Researcher: How can a nanobody grip a surface where greasy helical side chains lie among charged groups and backbone that needs hydrogen-bond partners? The target is an ABC-2 type transport system ATP-binding protein from Tumebacillus.

Target sequence: MISIQNLEFGYKEKKKILKRNSENRPPILRNISLDFQRGELYGLVGPNGCGKTTLAKLIMGIYEPSKGQIIIDGKKRPNLHDGQWKRRIGNVSGASSRLFSTMTLGEHVAMYSAIYDRFDDKWFREKLVEFRIDDKLKRWASSLSFGERIKFELALTLACLPEILILDEPTVGLDPAAILQIRKMVNNYLELHNACGIMTSHNLKDLTTTCVRGGFLQDGYITNEYLSAEIDADELERRYLEVF

Starting nanobody: QVQLQESGGGLVQAGGSLRLSCAASGHTSSLYAMGWFRQAPGKEREFVGAIRLSDGNASYADSVKDRFTISRDNAKNTVYLEMNNLKPEDTAVYYCAAISKSNVGIPGPEGFNYWGQGTQVTVSS

Modeller: The structures and binding effects here all come from computation, with no experimental measurement. Numbering runs sequentially along each chain, without an antibody scheme. Initially, binder framework residues F37 and F47 cover target F100, M103 and M111, CDR1 and CDR2 meet target I115, and CDR3 reaches target R98.

Researcher: Is A50I/G105L bad news for binding?

Modeller: No, it's predicted good news, and this variant becomes the incumbent. In CDR2, I50 keeps alanine's contact with target I115 and adds M111. In CDR3, glycine only grazed target Y116, whereas L105 packs against I89, Y116, C160 and P162 and hydrogen-bonds backbone to backbone with I89 and N91. Both changes plausibly fill hydrophobic space.

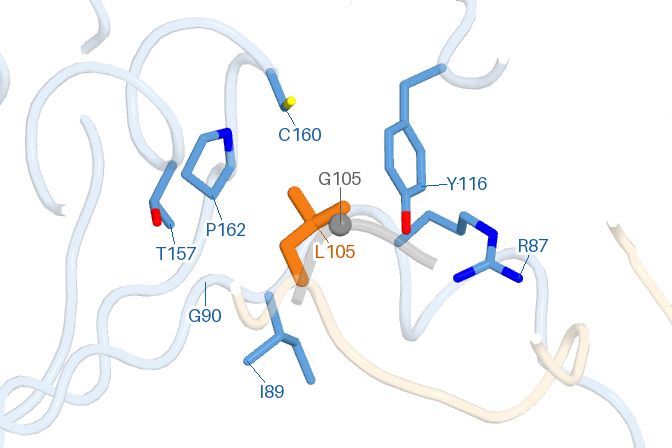
G105L near target I89, Y116 and C160, with the old side chain gray, the new orange and target residues blue. Each close-up shows one of several predicted models, with close polar atoms joined by dashes; the description keeps to bonds found in a majority of the models.

Researcher: Does L105I/G108D tighten or loosen the complex?

Modeller: It loosens the modelled complex greatly, leaving no reliable pose. Branching near the backbone may disturb position 105's strand pairing. Aspartate may crowd the CDR3 spot where G108's backbone bonds to target Y112.

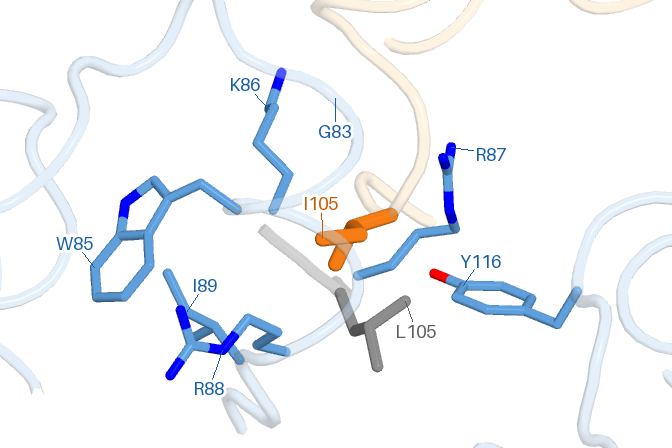
L105I with target R87, I89 and Y116.

Researcher: Does Y32H/I50H make a better or worse binder?

Modeller: A far worse one, by prediction, with no trustworthy placement. Y32 in CDR1 lay against target I115 and Y116, and I50 against M111 and I115. Two polar histidines probably suit that greasy patch poorly.

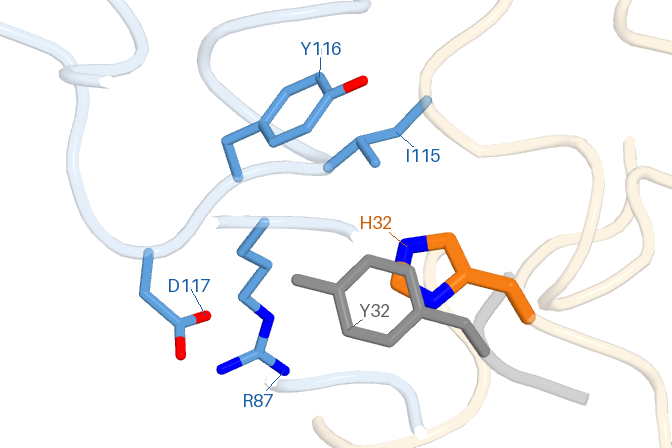
Y32H beside target I115 and Y116.

Researcher: Could S59M/P107F give a tighter hold?

Modeller: No, a much looser hold is expected. In CDR2, M59 trades serine's hydrogen bond to the target A110 backbone for packing on E107, A110 and M111. In CDR3, proline touched target E153 and T157, while F107 meets Y112, L156 and T157. Binder V104 and L105 lose contacts with target I89, so the ring may displace the loop.

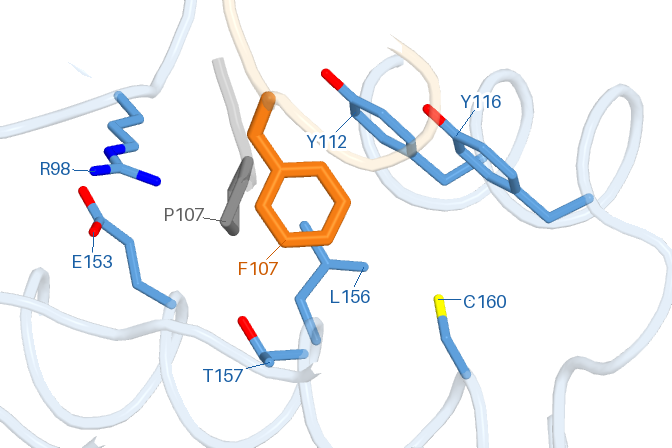
P107F among target Y112, E153, L156 and T157.

Researcher: Is I99W/K101W bad news?

Modeller: Yes, very bad news in the prediction. Both CDR3 residues had hardly any target contact. W99 now reaches target F100 and M111, while W101 only skims H81 and K86. The binder shifts, and its Y32 and R52 lose contacts with target I115, suggesting that the added bulk disrupts the fit.

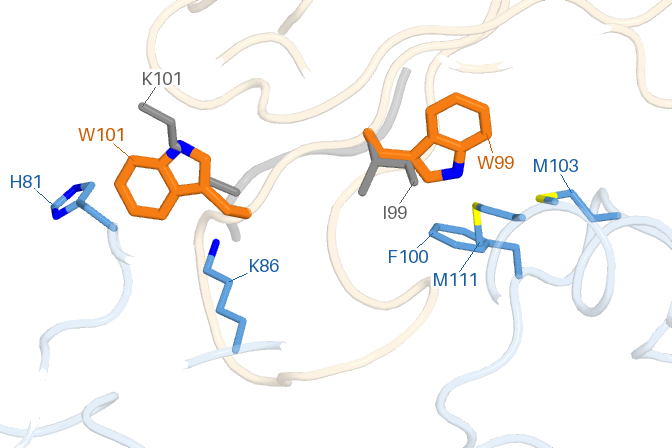
I99W/K101W with target H81, K86, F100 and M111.

Researcher: Which way does Y32F/S59M move the complex?

Modeller: It tightens the modelled complex and gives a new incumbent. F32 loses the hydroxyl and the hydrogen bond to the target I115 backbone, but still packs against I115 and Y116. M59 again spreads over target E107, A110 and M111. Nonpolar coverage seems to compensate for the lost bonds, and P107F now looks the likelier cause of the earlier setback with S59M.

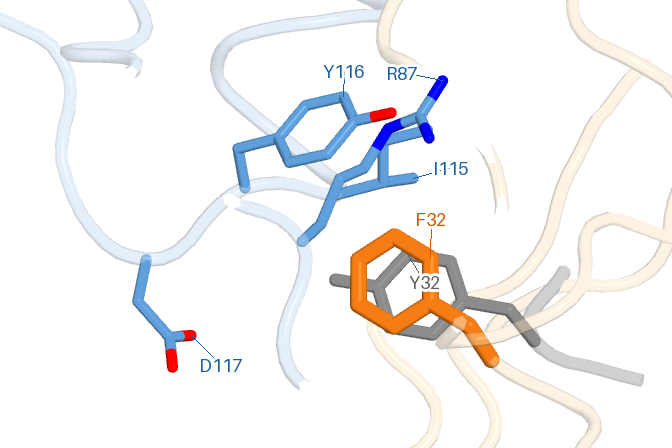
Y32F beside target I115 and Y116.

Researcher: Better or worse with R52L/V104A?

Modeller: Far worse, as computed, and no convincing pose emerges. In CDR2, R52 bonded to the backbone of target A114 and I115 and formed a salt bridge with D117; leucine's side chain can do neither. In CDR3, alanine offers less than valine to target M60, I89 and N91. Either loss could matter.

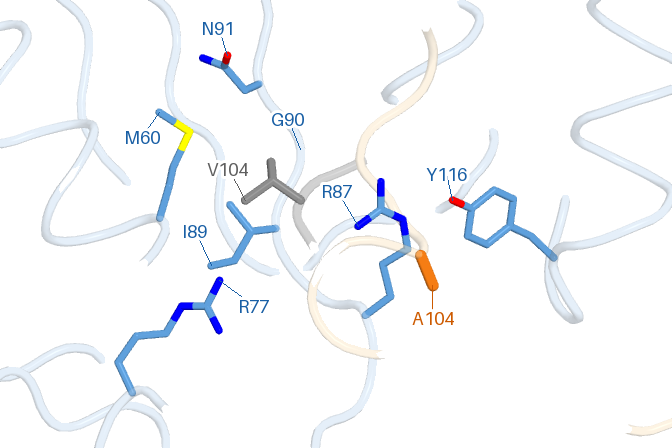
V104A near target M60, I89 and N91, overlaid on the incumbent's pose.

Researcher: Could L105G/G108P strengthen the hold?

Modeller: No, the predicted hold is far looser, with no dependable pose. Glycine removes the leucine lying against target Y116, T157 and C160. Proline restricts the loop and lacks a backbone NH, which may cost position 108 its bond to target Y112. The starting design docked with G105, which casts suspicion on the proline.

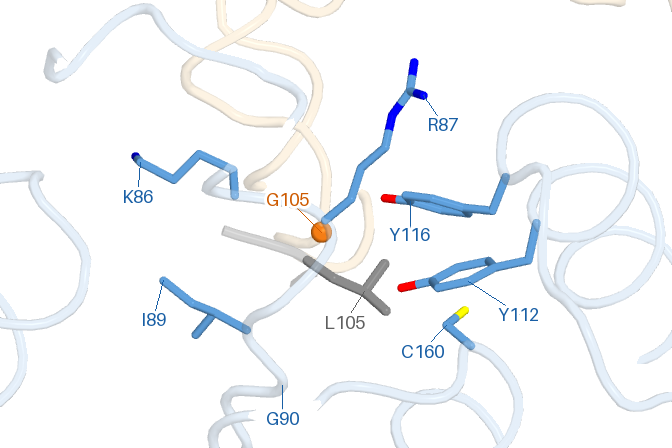
L105G near target I89, Y116 and C160.

Researcher: Is I106L/E110T bad news?

Modeller: Yes, the model finds it very bad news. In CDR3, I106 packed against target N91 and R98, and E110 formed a salt bridge with R98. The pose moves, L106 bonds through its backbone to target Y116, and T110 scarcely reaches R98. Losing the charge pair is a plausible cause.

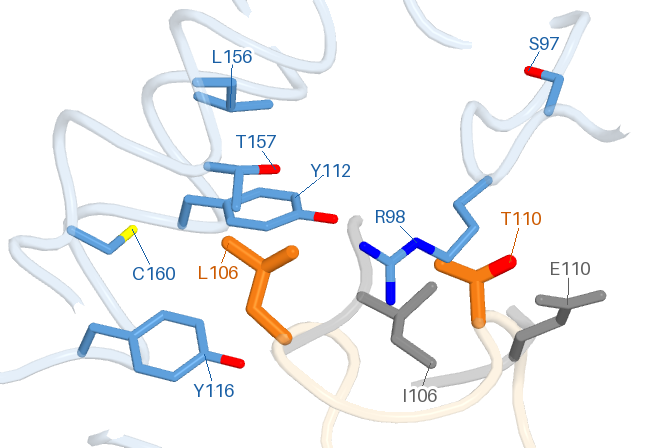
I106L/E110T with target S97, R98 and Y116.

Researcher: Does S100T/G108P tighten or loosen things?

Modeller: The computed complex loosens greatly and has no credible pose. Binder S100, in CDR3, bonded to the backbone of target L80, and threonine's extra methyl might interfere. But G108P is common to two such collapses, again suggesting that proline is unsuitable beside target Y112.

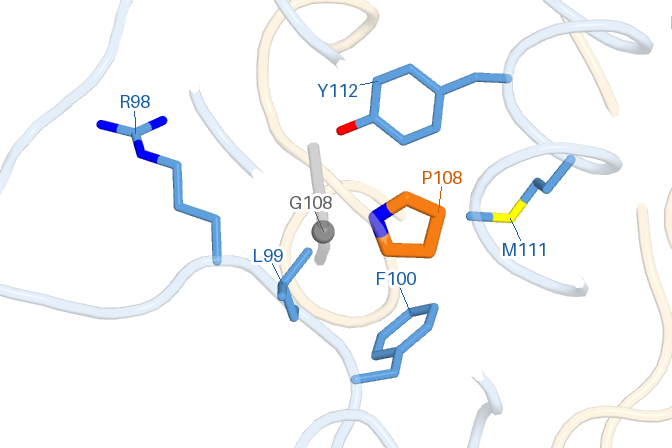
G108P near target R98, F100 and Y112.

Researcher: Is the binder better or worse with N103G/P107V?

Modeller: Better, by prediction, so both CDR3 changes enter the incumbent. N103 only brushed target L80 and R87, and G103 still brushes R87. V107 retains proline's packing on target Y112, L156 and T157 but drops E153, while binder F32 gains target R87. The contacts don't clearly explain the gain; a more flexible loop may settle better.

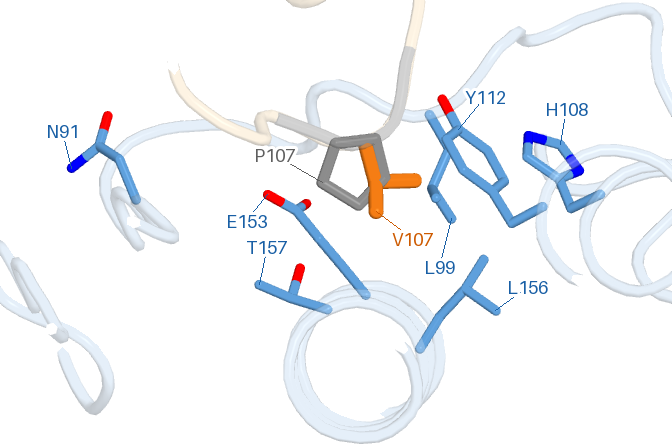
P107V among target Y112, L156 and T157.

Researcher: Could V104N/I106N give a firmer grip?

Modeller: No, a much weaker one is predicted. V104 packed against target M60 and I89, and I106 against R98. Both asparagines make only glancing contacts, and binder L105 loses its backbone bond to target N91. Polar amides seem poor substitutes for this hydrophobic packing.

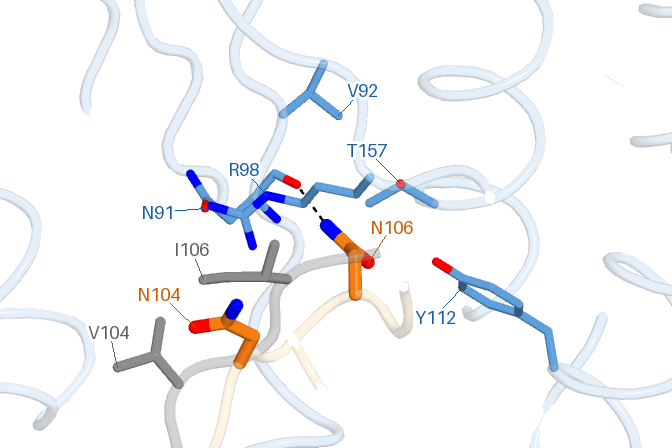
V104N/I106N with target N91, R98 and Y112.

Researcher: Is R52Y/M59L bad news?

Modeller: Yes, it is expected to hurt binding badly. Y52 rests against target A114 without arginine's hydrogen bonds or salt bridge. L59 keeps target E107 and A110 but misses M111, and the pose shifts. Both variants lacking R52 fare poorly, though each carries another change.

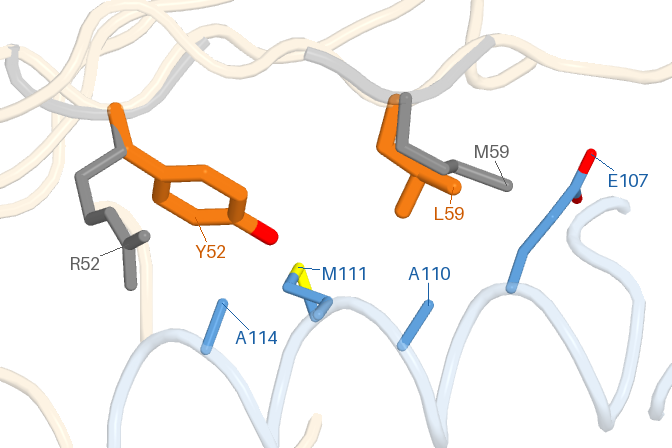
R52Y/M59L along target E107, A110, M111 and A114.

Researcher: Does L105M/P109R tighten or loosen the complex?

Modeller: It loosens the modelled complex. M105 preserves leucine's backbone bonds and packing and adds target Y112. R109 in CDR3 touches target F100, as proline did. The contacts leave the decline unexplained, although lost rigidity or added positive charge near target R98 could contribute.

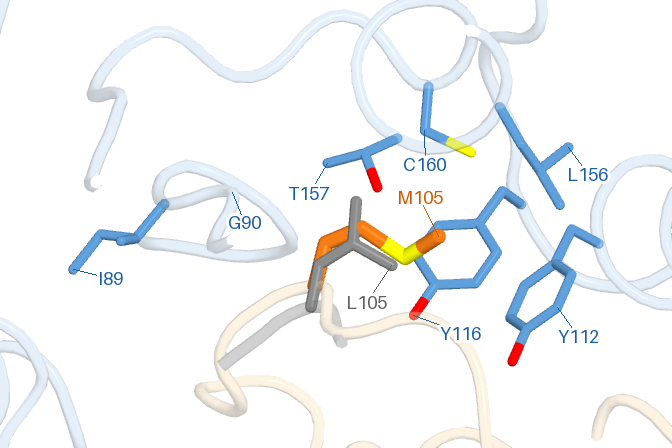
L105M among target I89, Y112, Y116 and C160.

Researcher: Does N57S/S102E yield a better or worse binder?

Modeller: A worse one, computationally. In CDR2, the shorter serine loses asparagine's bond to the target A114 backbone, and binder R52 loses its bond to I115. In CDR3, E102, like serine before it, only grazes the target loop around H81, apparently offering little in return.

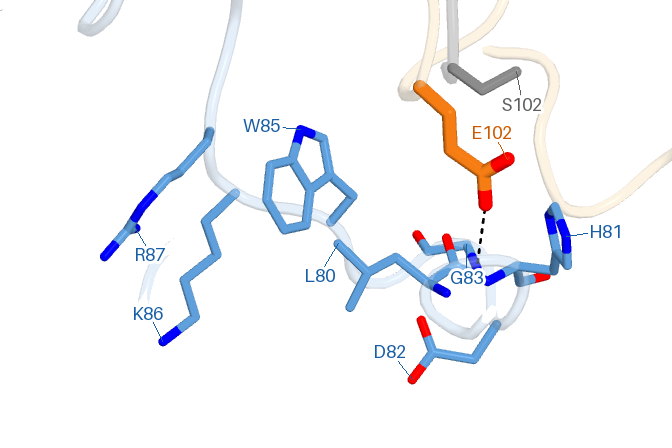
S102E near target L80, H81, G83 and W85.

Researcher: Could H27T/I50F tighten the hold?

Modeller: No, the predicted hold is much looser. In CDR1, T27 gives up histidine's contact with target H81. F50 keeps target I115 but loses M111, and binder R52 and N57 lose their bonds to I115 and A114 respectively. The ring may be too bulky beside that helix.

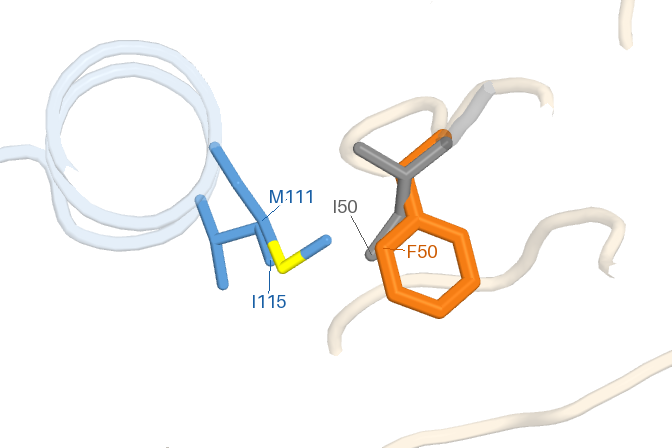
I50F beside target M111 and I115.

Researcher: Which design comes out best overall?

Modeller: The incumbent carrying Y32F/A50I/S59M/N103G/G105L/P107V. It is predicted to bind far better than the start, with a confidently modelled interface.

Final sequence: QVQLQESGGGLVQAGGSLRLSCAASGHTSSLFAMGWFRQAPGKEREFVGIIRLSDGNAMYADSVKDRFTISRDNAKNTVYLEMNNLKPEDTAVYYCAAISKSGVLIVGPEGFNYWGQGTQVTVSS

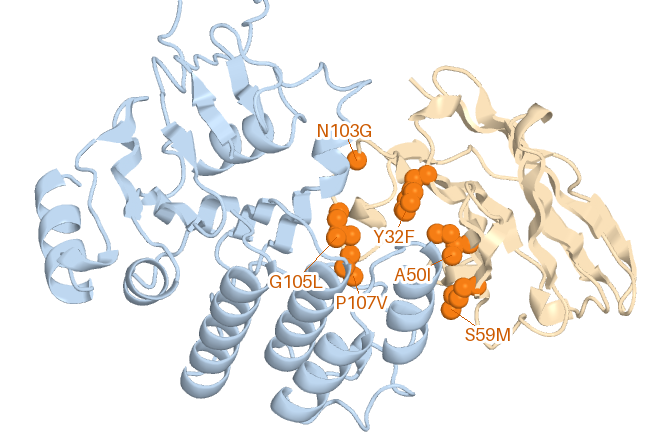
The final complex, with the target pale blue, the binder pale orange and side chains differing from the start as orange spheres.

Researcher: What does this target want from a binder?

Modeller: The predictions favor fitted hydrophobic side chains, though paired changes leave individual credit uncertain. Binder F32, I50 and M59 cover the target surface from E107 to Y116, while F37, P109 and F112 meet target F100 and F47 meets M111. In CDR3, they favor V104, I106 and V107 for packing, L105 for both packing and backbone pairing with target I89 and N91, and glycine at 108.

They also favor keeping polar anchors: binder R52 for target D117 and nearby backbone, N57 for the A114 backbone, and E110 for R98. They argue against large rings at binder positions 50, 99, 101 and 107, polar replacements at 50, 104 and 106, and proline or aspartate at 108.